# Editing an antibody Fv against an ArsR family regulator

The target was an ArsR family transcriptional regulator from Synechococcus elongatus.

Target sequence: MNSAALAQVADYFKLLSESSRLQVLCTLKEGALSVSEIVAASGLGQANVSKHLKLLHQAGVVSRTPRQGCVYYEICDSTVFELCEVVSQRLVQHLAEQQAVLSHWR

Starting Fv, with its heavy chain (HC) and light chain (LC) each numbered sequentially: VH: EVQLVQSGAEVKKPGSSVKVSCKASGGSISDYAISWVRQAPGQGLEWMGVIKAELGRLNYAQKFQGRVTITADESTSTAYMELSSLRSEDTAVYYCARSLRTYSAFDYWGQGTLVTVSS VL: NFMLTQPHSVSESPGKTVTISCTRSSGSIGSFNVQWYQQRPGSAPTTVIYEGDKRPSGVPDRFSGSIDSSSNSASLTISGLKTEDEADYYCQSVDFSTQQAVFGGGTKLTVL

Structure prediction before any mutation:
Amino acid sequence: MNSAALAQVADYFKLLSESSRLQVLCTLKEGALSVSEIVAASGLGQANVSKHLKLLHQAGVVSRTPRQGCVYYEICDSTVFELCEVVSQRLVQHLAEQQAVLSHWR
Amino acid sequence: EVQLVQSGAEVKKPGSSVKVSCKASGGSISDYAISWVRQAPGQGLEWMGVIKAELGRLNYAQKFQGRVTITADESTSTAYMELSSLRSEDTAVYYCARSLRTYSAFDYWGQGTLVTVSS
Amino acid sequence: NFMLTQPHSVSESPGKTVTISCTRSSGSIGSFNVQWYQQRPGSAPTTVIYEGDKRPSGVPDRFSGSIDSSSNSASLTISGLKTEDEADYYCQSVDFSTQQAVFGGGTKLTVL
């Protein structure tokens, strides 16, 4: 993989490096929501939600659909959820291993 | 109380078409997704497609692409599924099912419409 | 594209516990919500579990759902089994690549 492709891969992973942005993504797992519905479901402030949706849209992870005074967002790239699941499984396993080691030393 | 009421049973000849209706009472379909799911005798559930009229969302299962047409009339709170070029293997109970969002769980199901295709 | 595989049938005695599995063939089972539907003979399906482990109002708490990432499967567990639980059970998830709902093949639960 050349260095330009590596930079693109790195930029994609940066989308996952913010917990509030992941919270926004999680609200969309069941389909499209308006900005106000995402605010309500995530518990984040509207400016924060709008910033994250802009970044996710620019990266092609979500799409926008304008409708009667509202703008709806939905996932159009499901790769983000597969990556989060793989990482989450590893983190749970790692914590269990650390707990077993610490229990042994006591 | 939301209720999904489907049109009555139909008997059709091979090669014809059938159009099944699904009317929401006690609520509007404009804010919801309506899926169509069929079940052949003794068989499992088979998803056919979905419409979410408010978002202009329409998607069909590949198996039915070209034969199925799903529409909605928001003014009457009624969804429709039309299946063309009927064959004997299309004999099934056809259900409509509502969900809040396209991929959320179905919270209400119609009573089912038996479509029998016989020569 | 993926499949959800369920056992064709399971049986157990009243008062006992039964578990019905739903294994996803590719992609992670935990990436999207899994639903479970109950269908009694001659009736439309009804939801007994949504979002992997949540019960709709009116569903008894002896119905529970879980996700096991190591086996890439979802499970429906019914404790305190009653004869009224005799039904077909279907799991369901989403194939985002094709934007389709996917049902498991169904499991006939017999209560003997």

Every structure described here, and every gain, loss or lack of change in binding, was computed rather than measured.

## 1. LC S28F

With LC S28F, the binder ended up with better predicted binding than the starting design, which served as the first baseline. In CDR-L1, LC S28 had made a backbone hydrogen bond to target E82. The phenylalanine instead lay against target E82, E85, V86 and Q89 along a helix, while LC S31 lost its packing against target F81.

An aromatic ring can cover both a valine and the methylene groups of polar side chains, and that broader contact may have helped in this setting. The edit was carried forward into the baseline.

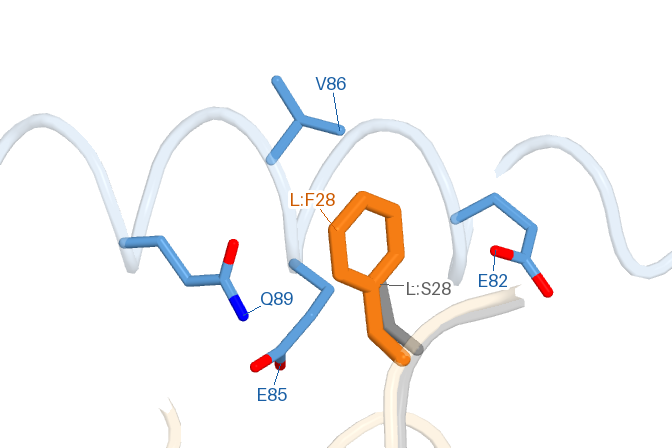
LC S28F, with the old side chain in gray, the new one in orange, and target E82, E85, V86 and Q89 in blue. The close-ups each come from a single predicted structure, whose polar contacts are dashed; the text counts only contacts that most of the models share.

## 2. LC F96I

With LC F96I applied, modelled binding to the target was greatly reduced. LC F96, in CDR-L3, had rested against target I75 and S78. The isoleucine variant could not be placed reliably on the target, so its contacts were unknown.

Isoleucine is also hydrophobic, but it is shorter and branches near the backbone. The result suggested that this site needed the reach or flat face of the ring. The baseline kept LC F96.

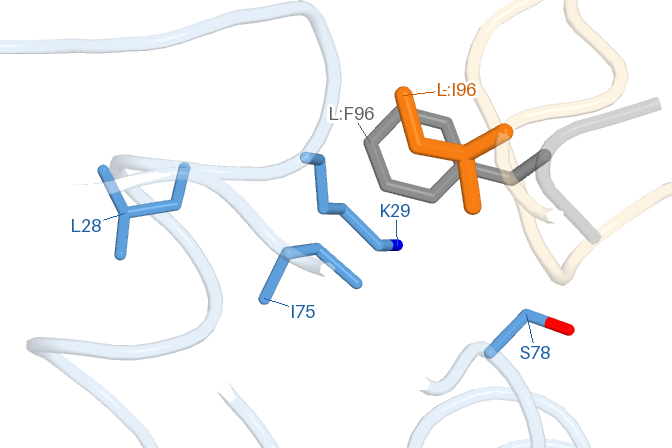
LC F96I beside target L28, K29, I75 and S78.

## 3. HC Y103H and LC E51Q

The variant combining HC Y103H and LC E51Q was expected to bind more tightly than the baseline. In CDR-H3, histidine preserved the tyrosine's backbone-to-backbone hydrogen bond and packing with target E30, but not its contact with target G31. In CDR-L2, LC E51 had held a negative charge near target E30, whereas the neutral glutamine formed a hydrogen bond to it.

Nearby, HC S104 exchanged packing for a hydrogen bond with target E30, LC F96 gained contact with target K29, and HC R101 lost its salt bridge to target E30. Relief of charge repulsion was a plausible reason for the gain, although neither edit was tested alone. Both joined the baseline.

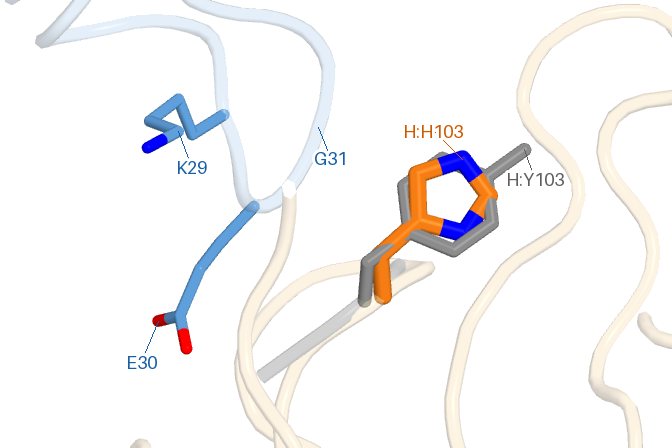
HC Y103H with target K29, E30 and G31.

## 4. LC Q99I

When LC Q99I was introduced into the baseline, predicted binding weakened. This CDR-L3 glutamine had formed a hydrogen bond to the backbone of target I75, while isoleucine only grazed target E74. HC S104 also went from hydrogen bonding back to packing against target E30, and LC F96 lost contact with target K29.

A hydrocarbon side chain cannot replace an amide as a hydrogen-bonding partner, which probably contributed to the decline. The edit was dropped.

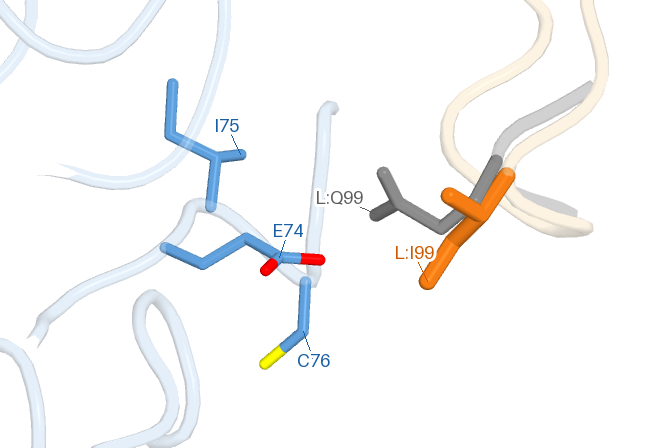
LC Q99I near target E74, I75 and C76.

## 5. LC S31R and LC N33H

With LC S31R and LC N33H together, affinity was predicted to decrease sharply. Both positions lay in CDR-L1. LC S31 had made a backbone hydrogen bond to target K29 and touched target F81, and LC N33 had formed a hydrogen bond to target E30.

No dependable bound structure emerged for the variant. The larger side chains may have crowded a site suited to small polar residues, but their separate effects could not be told apart. Neither edit was kept.

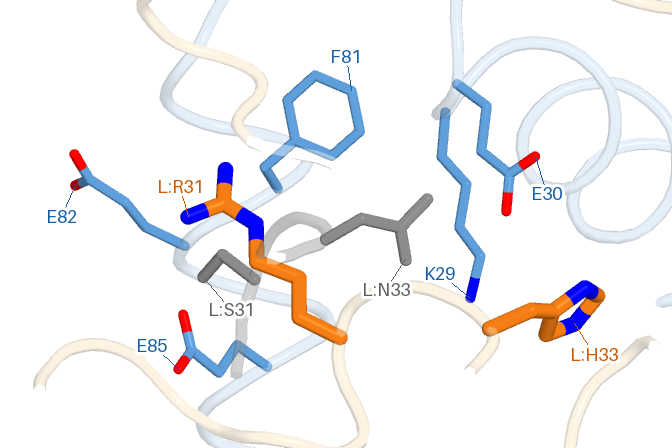
LC S31R and LC N33H with target K29, E30, F81, E82 and E85.

## 6. HC R101Y

Assessed for target binding, the HC R101Y variant was computed to bind far less strongly than the baseline. This CDR-H3 arginine had formed hydrogen bonds to the backbone of target T27 and G31 while lying against target E30 and L33. With tyrosine, the binder's position became uncertain.

Arginine has a flexible stem and a tip that can donate hydrogen bonds in several directions. A rigid ring with one hydroxyl probably could not span the same backbone groups. HC R101 stayed.

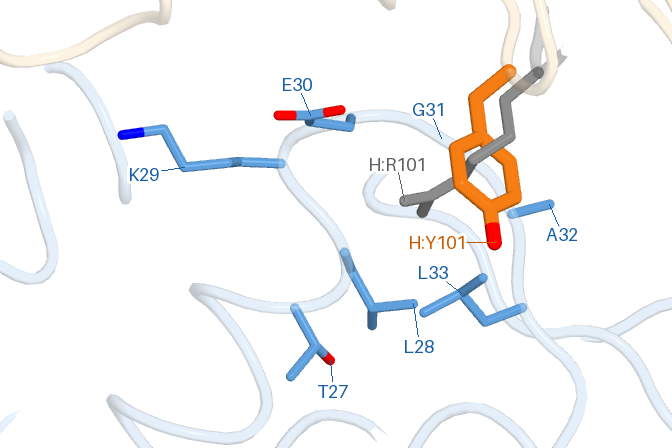
HC R101Y alongside the target stretch from T27 to L33.

## 7. LC F96D

As for LC F96D, the binder ended up with much worse predicted binding. In the baseline, the phenylalanine lay against target K29 and I75. Aspartate made only glancing contact with target I75 and S78.

A nearby lysine might seem to invite an acid, but no salt bridge to target K29 appeared. Together with the isoleucine result, this pointed to a need for a large, flat, nonpolar side chain. The baseline was unchanged.

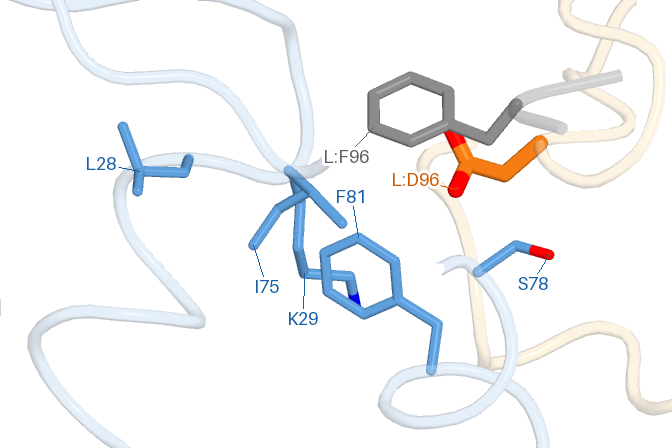
LC F96D among target L28, K29, I75, S78 and F81.

## 8. LC F28S

With LC F28S applied, restoring the original serine, modelled binding was roughly maintained. The phenylalanine had covered target E82, E85 and V86, whereas serine touched only target E85. Elsewhere, HC H103 gained contact with target G31, and LC S31 formed a hydrogen bond to the backbone of target F81.

These adjustments may have offset the lost packing. The ring's earlier advantage therefore seemed to depend on the rest of the sequence. With no gain from the reversal, the baseline retained LC F28.

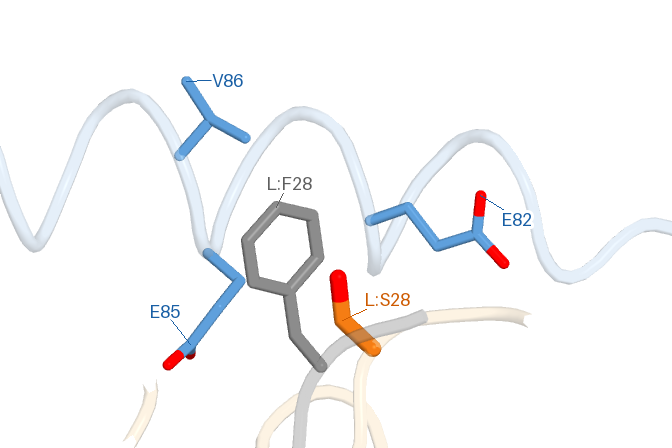
LC F28S beside target E82, E85 and V86.

## 9. HC L55Y

The HC L55Y variant was expected to bind about as tightly as the baseline. In CDR-H2, leucine had made a backbone hydrogen bond to target R67 and rested on target Y72. Tyrosine lost that bond but packed against target A32, R67 and Y72, and HC H103 gained contact with target G31.

Wider packing may simply have balanced the missing hydrogen bond, a reminder that touching more of the target need not improve a design. The edit was not carried forward.

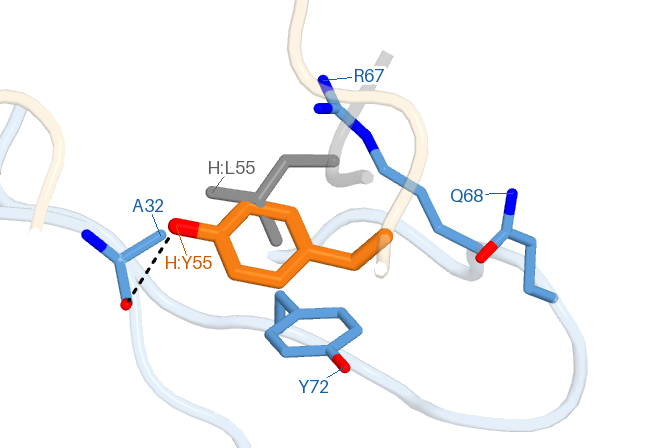
HC L55Y with target A32, R67, Q68 and Y72.

## 10. HC S104R

When HC S104R was introduced, predicted binding was severely weakened. The CDR-H3 serine had formed a hydrogen bond to target E30, and the arginine variant yielded no trustworthy arrangement of the complex.

A positive charge beside a glutamate can be favorable, but only if it fits. Target E30 was already surrounded by residues from both binder chains, so there may have been too little room for arginine. HC S104 remained.

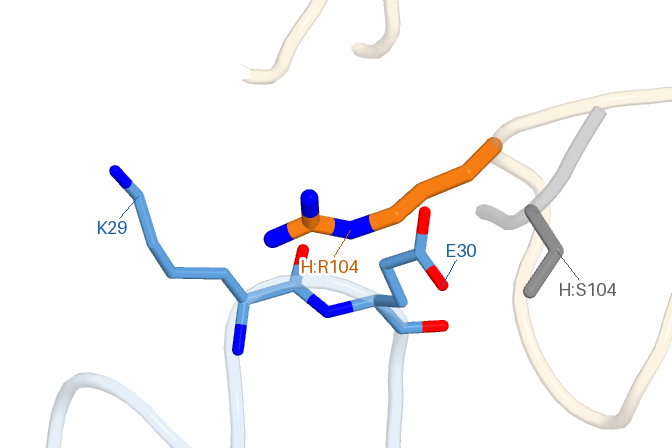
HC S104R near target K29 and E30, with the variant superimposed on the earlier design's pose.

## 11. LC G27D

In the case of LC G27D, affinity was predicted to fall steeply. This CDR-L1 glycine had only brushed target E82, and the variant's binding geometry could not be established.

So faint a contact did not explain the size of the loss. Aspartate may have been repelled by target E82, or the loop may have needed a backbone shape that glycine adopts more easily. The edit was discarded.

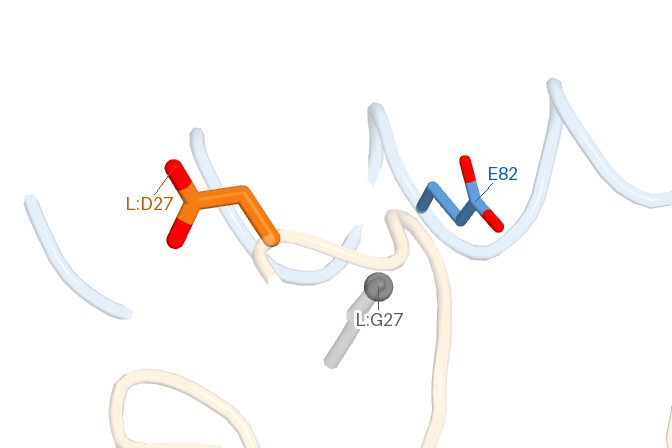
LC G27D beside target E82, with the variant overlaid on the earlier design's pose.

## 12. HC L55R and LC N33R

The variant carrying HC L55R and LC N33R was computed to bind much less strongly than the baseline. HC L55 had contacted target R67 and Y72, while LC N33 had formed a hydrogen bond to target E30. The edited complex was too uncertain to reveal new contacts.

The HC arginine might have been repelled by target R67, and the LC arginine might have crowded target E30. Both variants that altered LC N33 fared poorly, but each included another edit, so that position could not be singled out. Neither edit was retained.

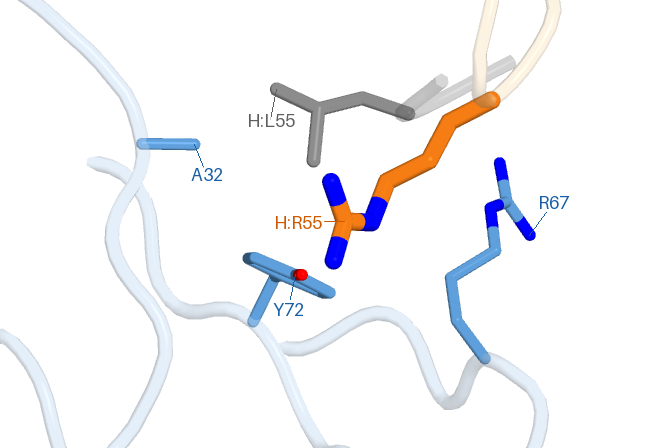
HC L55R with target A32, R67 and Y72, the variant being placed on the earlier design's pose.

## 13. HC H103Q

After HC H103Q, the binder ended up with far worse modelled binding. Histidine had packed against target E30 and shared a backbone-to-backbone hydrogen bond with it. The glutamine variant had no reliable placement.

Glutamine could in principle make the same backbone bond, so the side chain probably mattered. Tyrosine and histidine had both been accommodated here, suggesting that a ring helped hold CDR-H3 against the target loop. The baseline kept HC H103.

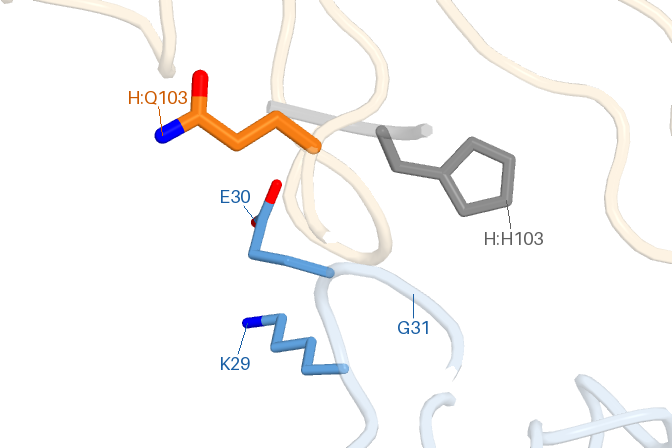
HC H103Q next to target K29, E30 and G31.

## 14. HC R57Y

With HC R57Y applied, predicted binding was enhanced. The CDR-H2 arginine had formed a salt bridge with target E74. Tyrosine formed a hydrogen bond to that glutamate and packed against target A32, Y72 and E74. Neighboring HC L55 also gained contact with target A32 and S34.

Broader packing combined with a polar link apparently outweighed the lost salt bridge. The gain came even though HC S104 lost its hydrogen bond to target E30 and HC E54 now lay near the like-charged target E37. The edit entered the baseline.

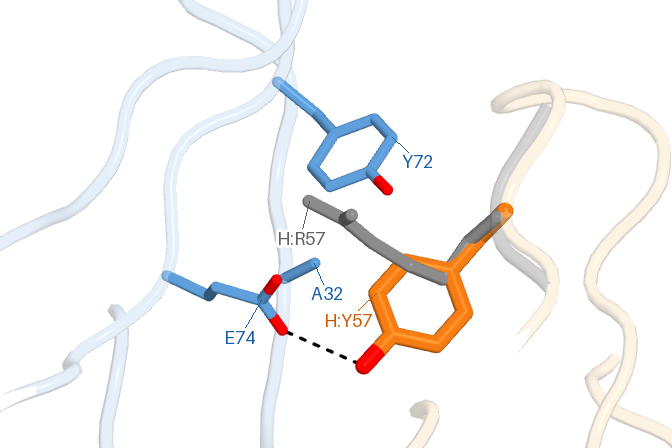
HC R57Y with target A32, Y72 and E74, the previous binder being superimposed on the new pose.

## 15. HC T102I and HC S104N

The variant with HC T102I and HC S104N was expected to bind far more weakly than the baseline. In CDR-H3, HC T102 had formed a hydrogen bond to the backbone of target A32, whereas isoleucine made no consistent target contact. HC S104 had packed against target E30, and asparagine instead formed a hydrogen bond to that residue's backbone.

The changes spread further. HC L55 lost contact with target S34, and hydrogen bonds disappeared between HC R101 and target T27 and between LC S31 and target K29. Removing the threonine hydroxyl, enlarging the serine, or both may have shifted the loop. Neither edit was kept.

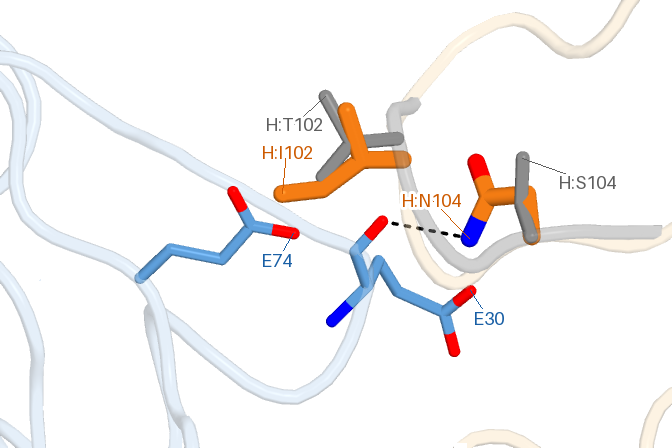
HC T102I and HC S104N with target E30 and E74, the previous binder being overlaid on the new pose.

## The resulting design

The best design overall was variant 14, carrying HC R57Y, HC Y103H, LC S28F and LC E51Q. Its predicted binding was far better than that of the starting Fv, and its interface was modelled with moderate confidence.

Final sequence: VH: EVQLVQSGAEVKKPGSSVKVSCKASGGSISDYAISWVRQAPGQGLEWMGVIKAELGYLNYAQKFQGRVTITADESTSTAYMELSSLRSEDTAVYYCARSLRTHSAFDYWGQGTLVTVSS VL: NFMLTQPHSVSESPGKTVTISCTRSSGFIGSFNVQWYQQRPGSAPTTVIYQGDKRPSGVPDRFSGSIDSSSNSASLTISGLKTEDEADYYCQSVDFSTQQAVFGGGTKLTVL

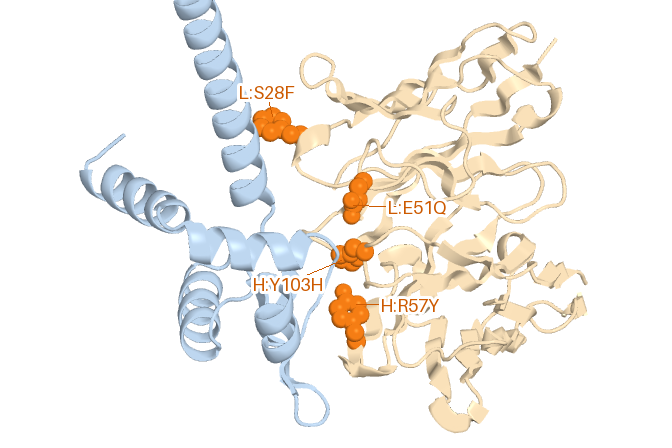
The whole final complex, with the target in pale blue, the binder in pale orange, and side chains that differ from the start as orange spheres.

## What the predictions favored

Around target T27 to L33, the predictions favored hydrogen bonds to the target backbone, made by arginine at HC 101 and threonine at HC 102, together with a ring at HC 103. Target E30 appeared best suited by neutral polar partners: serine at HC 104, asparagine at LC 33 and glutamine at LC 51. The evidence for HC 102, LC 33 and LC 51 came only from paired edits.

Beside that loop, they favored phenylalanine at LC 96 against target K29 and I75, tyrosine at HC 57 against target A32, Y72 and E74, and glutamine at LC 99 to reach the backbone of target I75. There was more freedom at HC 55, which accepted leucine or tyrosine, and at LC 28, where phenylalanine helped at first but serine later did about as well.

The predictions argued against removing the rings at LC 96 and HC 103, replacing hydrogen-bonding side chains with purely hydrophobic ones, and exchanging LC G27 for an acid near target E82. They also disfavored enlarging the small residues around target E30, even when the added charge looked complementary.